Our target was an HP0268 domain-containing protein, possibly just one domain of it. The site combined strand residues, several of them hydrophobic, with a polar, lysine-rich loop near the N-terminus and a second loop bearing phenylalanine and leucine.

Here is the target: MTLKLAKQTKTAKQKTITLEEMEKELAKNNGQKIFYFDHDNPHKDMKAVIEHFEDEGYSVYFKEVRFGLDENDYLYEVHIL

And here is the starting binder, a nanobody: QVQLVESGGGLVQAGGSLRLSCAASGSLSNVYMVGWYRQAPGKQREVVATSWSGGSLKYADSVKGRFTISRDNDKNTVDLQMNNLKPEDTADYYCRAIKIDDLGTLYDYWGQGTQVTVSS

A model of the two together, with the target as the first chain:
């Protein structure tokens, strides 16, 4: 499963991360990390990410975050711990 | 790491103009968003103007046509030109920058603020 990361800039090429890469990042960060994803990830995929890490024994917190004035300018925040 | 320092605030009569400047200690050329926010006494902090990478500029309805946000990537500054100021523009003004790295980590930077007072 591959997820679209939040773009570093609005014009940046879309970068992705796999669940395996997320697990490696968690291991580097003492089993906890906050990830930011593009809102173009399907809702089904976001649910699957949450369920994957919950099944592995993590607590997972999900929310939409906004930084500006455009109603379409939001990111998905996933806090895994 | 980015540090932000605002300047240019002060007392001005209604109808006047001020130019706020935000100096950054690091590069602003590759940020996700940079913007100006304000907080009036007893109110919540609100977005005033944002500049997104790729040149998109967004403004709160209350300031459209009066305020202009601009960047200077050579000086690492973000300015807010405020024209036709009104008493309701009285607030502390804050600069904000958001950076996102290639692993999806978000860094949220705020300045300490500069005060603008508009007298009637």

Numbering runs sequentially along each chain, not by an antibody scheme. Nothing was measured at the bench: every structure and every effect on binding was a model's prediction.

At the start, the binder's CDR1 touched the target's L75 and F67, its CDR2 lay against target T9, K10, L69 and D73, and its CDR3 reached target A6, K15, Y36 and F67, among others. Each mutant was compared with the parent sequence, meaning the best design up to that point.

## Positions 30, 54 and 104

We began with N to W at position 30, G to Y at position 54 and G to T at position 104. Given these, the binder was predicted to bind worse. W30 packed on target T9, and Y54 hydrogen-bonded to target D73. T104 still bonded to the backbone of target Y36 and added packing around it. But binder M33 lost target F67 and binder K58 lost target L69, which may have outweighed the gains.

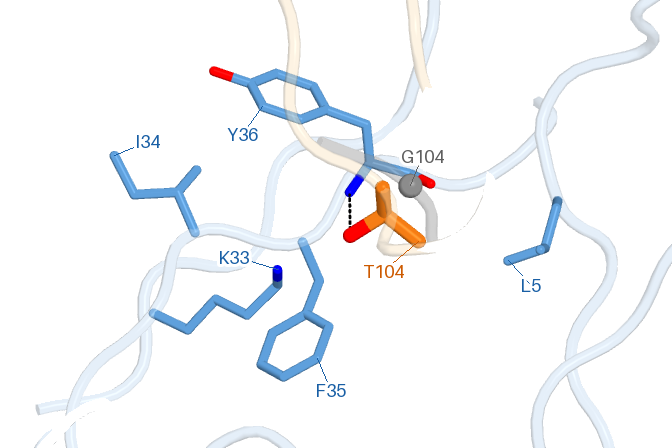
G to T at position 104 beside target L5, F35 and Y36, with the old side chain gray, the new one orange and target residues blue. Each close-up shows one of several predicted models, with close polar atoms joined by dashes; the discussion ignores those that don't recur across predictions.

## Positions 32, 53 and 106

Carrying Y to H at position 32, S to G at position 53 and L to Y at position 106, the binder was expected to attach far less firmly. H32 found backbone hydrogen bonds at target K7 and Q8, while Y106 shifted off target F67 toward V65 and L75. G53 gave up the serine's hydrogen bond to the target's K10 backbone, and binder G104 lost its bond to target Y36. Losing those anchors plausibly hurt.

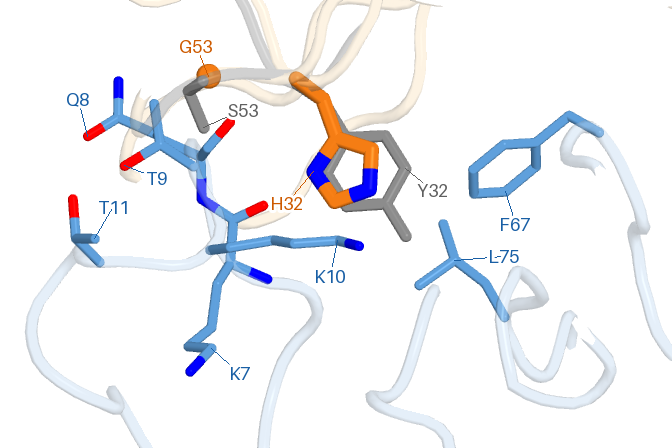
Y to H at position 32 and S to G at position 53, near target K7 to T11, F67 and L75.

## Position 104

With G to D at position 104 alone, the model said binding would be far worse. The aspartate formed a salt bridge with target K15, but the backbone hydrogen bond to target Y36 disappeared, as did the bond from binder T105 to target K33. I would infer that an exposed charge pair was a poor substitute for holding the strand.

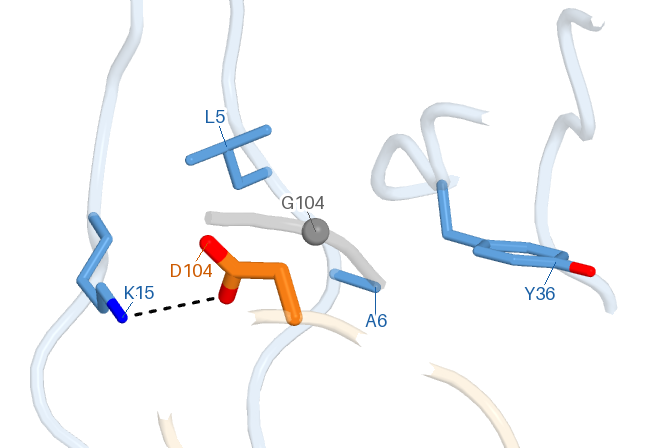
G to D at position 104, with target K15 and Y36.

## Positions 50, 52 and 104

The next mutant had T to R at position 50, W to Y at position 52 and G to L at position 104. It was computed to bind far worse than the parent sequence. The model could not place it reliably, leaving no new contacts to read. A long arginine may have crowded target G68, and leucine offered no side-chain hydrogen bond to target Y36, but these remain guesses.

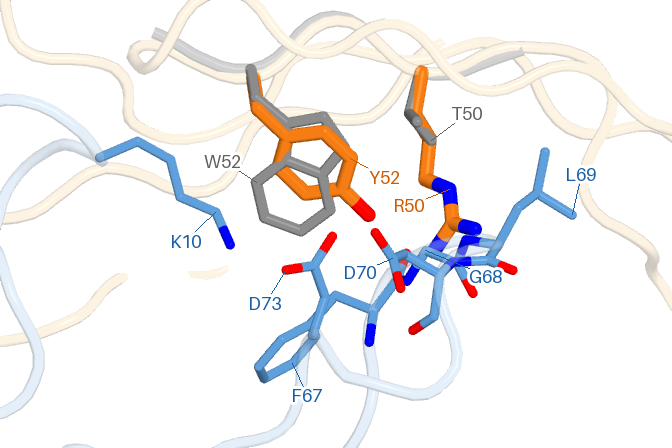
W to Y at position 52 and T to R at position 50, laid onto the earlier design's pose near target K10, F67, G68 and D73.

## Positions 32, 100 and 103

With Y to D at position 32, I to H at position 100 and L to Y at position 103, predicted binding worsened sharply. Again no trustworthy arrangement emerged. The original residues had packed on target L75, A6 and E25, respectively. A charge beside that leucine could have been costly, though the replacements could not be separated.

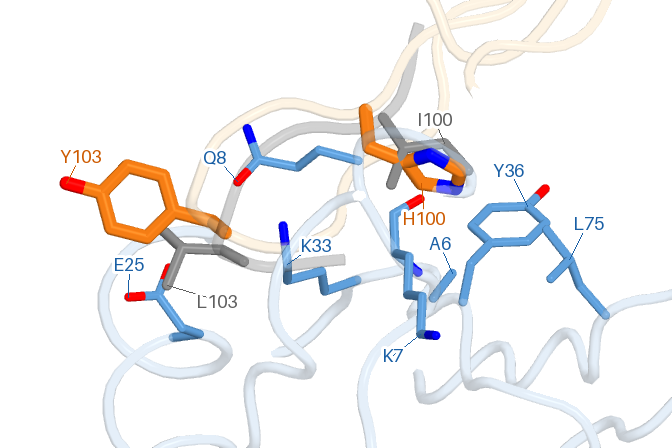
I to H at position 100 and L to Y at position 103, laid onto the earlier design's pose near target A6, E25 and Y36.

## Positions 32, 102 and 104

Given Y to L at position 32, D to E at position 102 and G to N at position 104, the binder was predicted to bind better. L32 packed on target T9 and F67 instead of L75, while E102 only grazed the target. N104 both packed on target Y36 and hydrogen-bonded to its backbone. Unlike aspartate, a neutral amide can donate a side-chain hydrogen bond, which may suit this strand. Credit belonged to the set, which became the parent sequence.

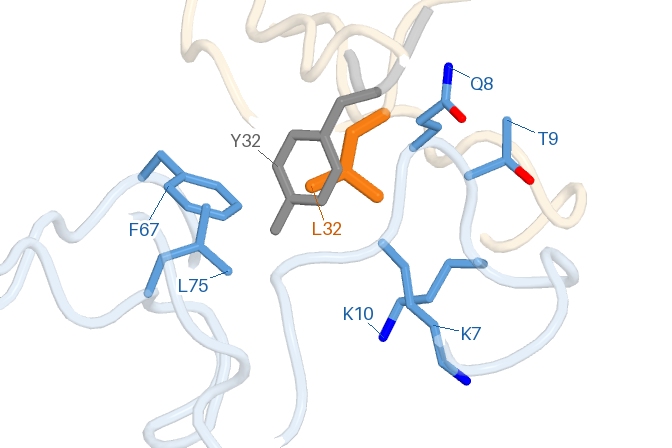
Y to L at position 32, among target T9, F67 and L75.

## Position 52

Carrying just W to L at position 52, the binder was expected to attach more firmly. Leucine kept the tryptophan's packing on target K10 and F67 but let go of D73. Binder K58 traded its salt bridge with target D73 for packing on L69, and binder Y37 lost a hydrogen bond to target F67. Perhaps the smaller hydrophobic side chain let CDR2 settle more comfortably. This replacement was carried forward.

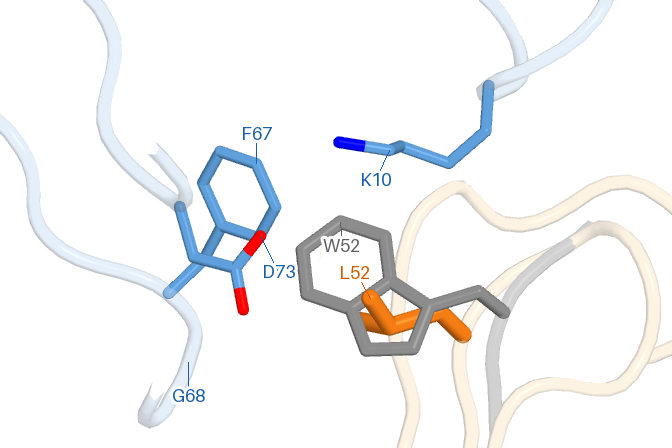
W to L at position 52, with target K10, F67 and D73.

## Positions 32, 98 and 106

With L to N at position 32, I to S at position 98 and L to S at position 106, the model said binding would be far worse. It found no convincing complex. All three replacements put small polar groups where hydrophobic ones had covered target F67, Y36 and L75, probably stripping out the interface's oily center.

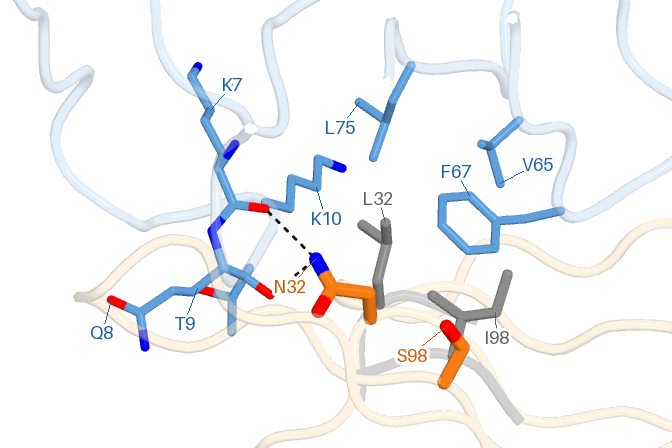
L to N at position 32 and I to S at position 98, around target T9, F67 and L75.

## Positions 32, 58 and 104

Carrying L to T at position 32, K to Y at position 58 and N to F at position 104, the binder was computed to bind far worse than the parent sequence. Its placement was uncertain. Threonine has less reach toward target F67, tyrosine cannot form the lysine's salt bridge with target D70, and phenylalanine lacks the amide suited to target Y36. Any of these could have contributed.

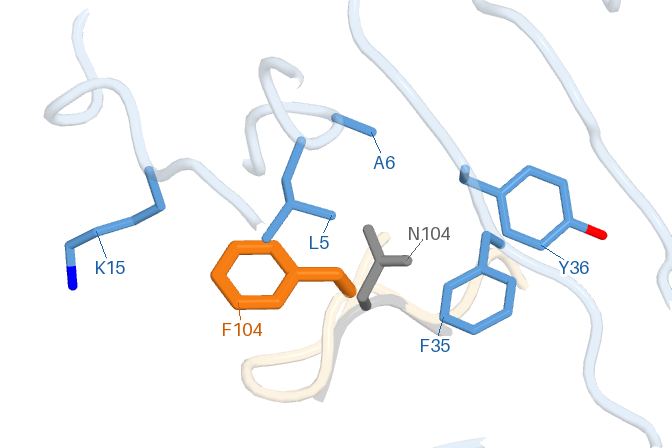
N to F at position 104, near target L5, F35 and Y36.

## Positions 58, 102 and 103

With K to N at position 58, E to D at position 102 and L to G at position 103, predicted binding held about level. N58 still packed on target L69 without the salt bridge to D70, and D102 hydrogen-bonded to target Q8. Position 103 had no lasting contact either way. The salt bridge looked dispensable, but the parent sequence stayed.

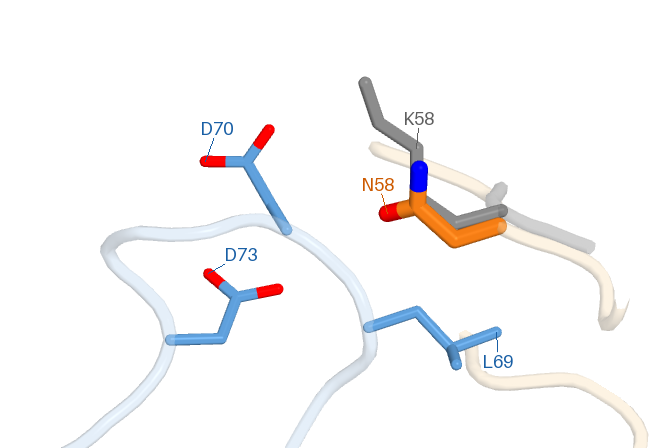
K to N at position 58, beside target L69, D70 and D73.

## Positions 31, 54 and 58

Given V to F at position 31, G to D at position 54 and K to N at position 58, the binder was predicted to bind better. F31 made no persistent contact, and N58 again rested on target L69. D54 newly packed against target K10, where a negative charge should be welcome, although no salt bridge appeared. That was a plausible but unisolated source of the gain. This mutant became the parent sequence.

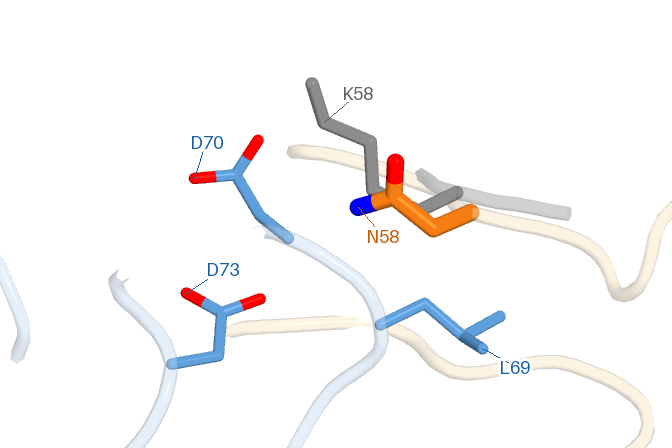
K to N at position 58, with target L69, D70 and D73.

## Positions 50, 100 and 106

Carrying T to V at position 50, I to F at position 100 and L to W at position 106, the binder was expected to attach far less firmly. V50 sat clear of the target. F100 added packing on target A6 and Y36, and W106 on target V65 and F67, yet binder N104 lost its hydrogen bond to target Y36. The larger rings may have nudged CDR3 out of position, so more contact did not mean better fit.

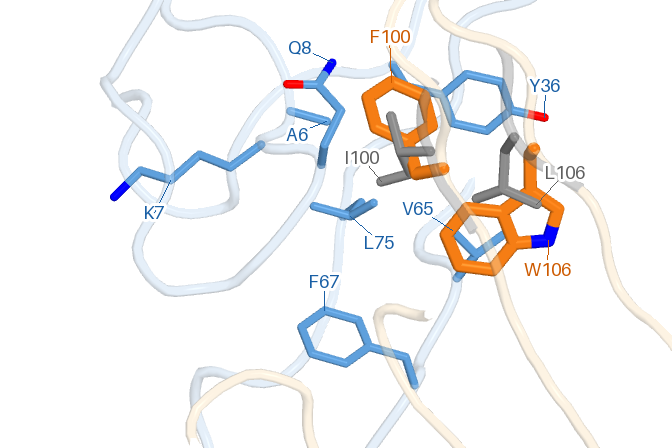
I to F at position 100 and L to W at position 106, around target A6, Y36, V65 and F67.

## Positions 30, 53 and 101

With N to Q at position 30, S to G at position 53 and D to R at position 101, the model said binding would be far worse. Q30 made no lasting contact, and R101 merely brushed target Q8. G53 lost both its packing on target T9 and its hydrogen bond to target K10, while binder L106 left target L75. Glycine here had now accompanied large predicted losses twice, suggesting that the serine mattered.

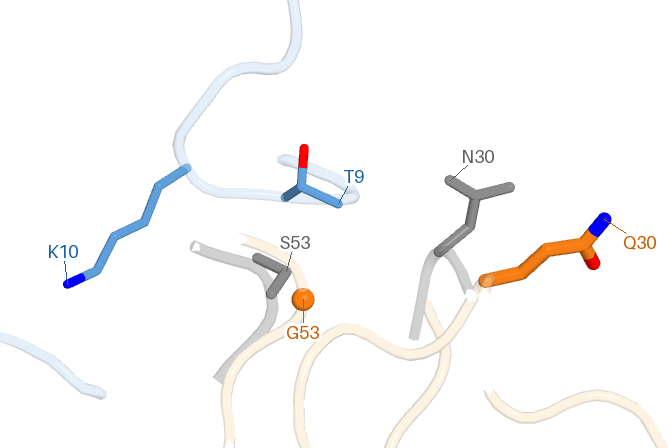
S to G at position 53 and N to Q at position 30, near target T9 and K10.

## Positions 59, 100 and 101

A mutant with Y to F at position 59, I to V at position 100 and D to I at position 101 was computed to bind far worse than the parent sequence. F59 and I101 stayed peripheral, and V100 kept target K7 and Q8 while adding A6. Binder L106 slipped off target L75, but the contacts did not explain so large a drop.

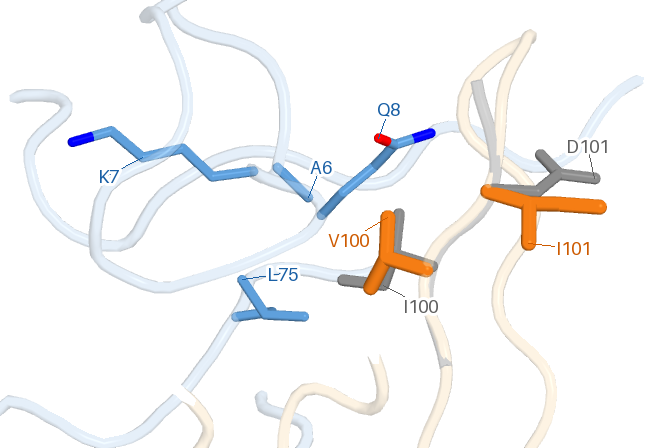
I to V at position 100 and D to I at position 101, near target A6, K7, Q8 and L75.

## Positions 32, 59 and 104

With L to D at position 32, Y to M at position 59 and N to W at position 104, predicted binding worsened greatly. No dependable binding geometry emerged. Aspartate replaced a hydrophobic contact with target F67, and a bulky ring replaced the amide at target Y36, either of which could have been disruptive.

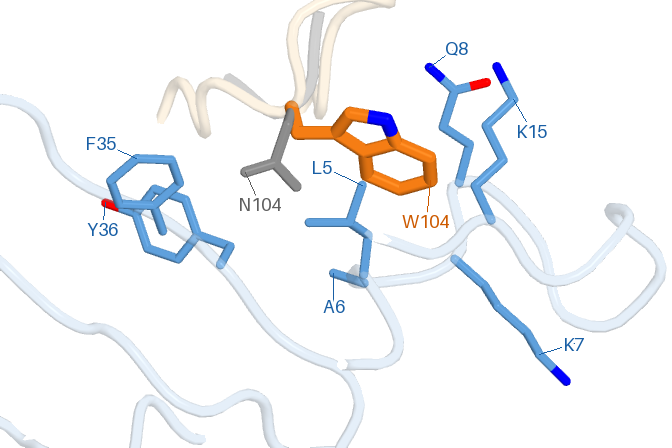
N to W at position 104, near target L5, F35 and Y36.

## Position 98

Given I to V at position 98, the binder was predicted to bind about as before. Valine still packed on target F67, and binder I100 picked up target A6 and L75. A slightly shorter hydrophobic side chain apparently sufficed. The parent sequence stayed.

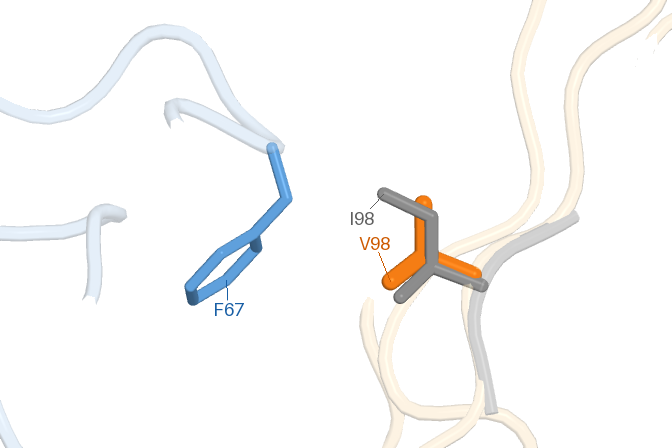
I to V at position 98, beside target F67.

## Position 59

Carrying Y to M at position 59, the binder was expected to attach with roughly equal firmness, and the replacement was not kept. Both residues only skimmed target L69. This pointed to positions 32 and 104 as the likelier trouble in the earlier mutant containing M59.

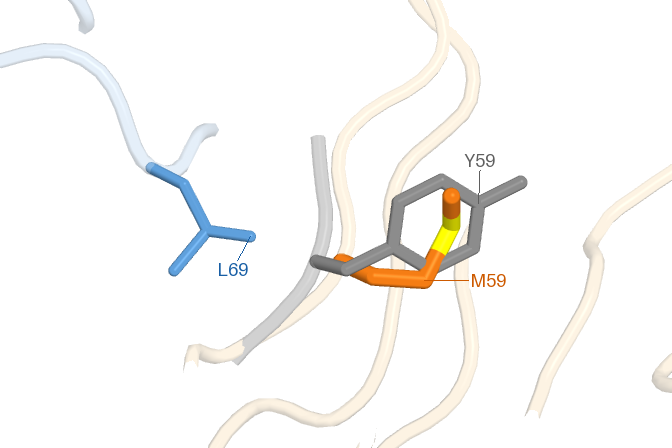
Y to M at position 59, beside target L69.

## What the target asked for

The best design overall was this one: QVQLVESGGGLVQAGGSLRLSCAASGSLSNFLMVGWYRQAPGKQREVVATSLSDGSLNYADSVKGRFTISRDNDKNTVDLQMNNLKPEDTADYYCRAIKIDELNTLYDYWGQGTQVTVSS

It added F31, L32, L52, D54, N58, E102 and N104 to the starting binder. It had a confidently modelled interface and was predicted to bind far better than the start.

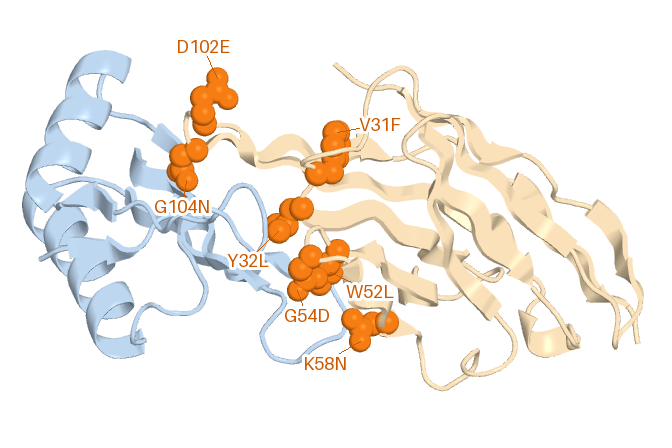
The whole final complex, with the target pale blue, the binder pale orange and side chains that differ from the start as orange spheres.

So what did the predictions favor? First, moderate-sized hydrophobic side chains around target F67: leucine at binder positions 32 and 52, methionine at 33, and isoleucine or valine at 98. Binder I100 lay against target K7 and Q8, L106 covered target Y36 and L75, and V47 and N58 met target L69.

Second, they favored small polar anchors: binder N104 at the backbone of target Y36, and S53 at the backbone of target K10, with D54 alongside.

They argued against aspartate at binder position 104. Less certainly, since these came in combinations, they disfavored large hydrophobic residues there, polar residues at 32, glycine at 53, and aromatic rings at 100 and 106. Above all, the predictions favored preserving the hydrophobic center and those backbone hydrogen bonds over adding bulk or salt bridges.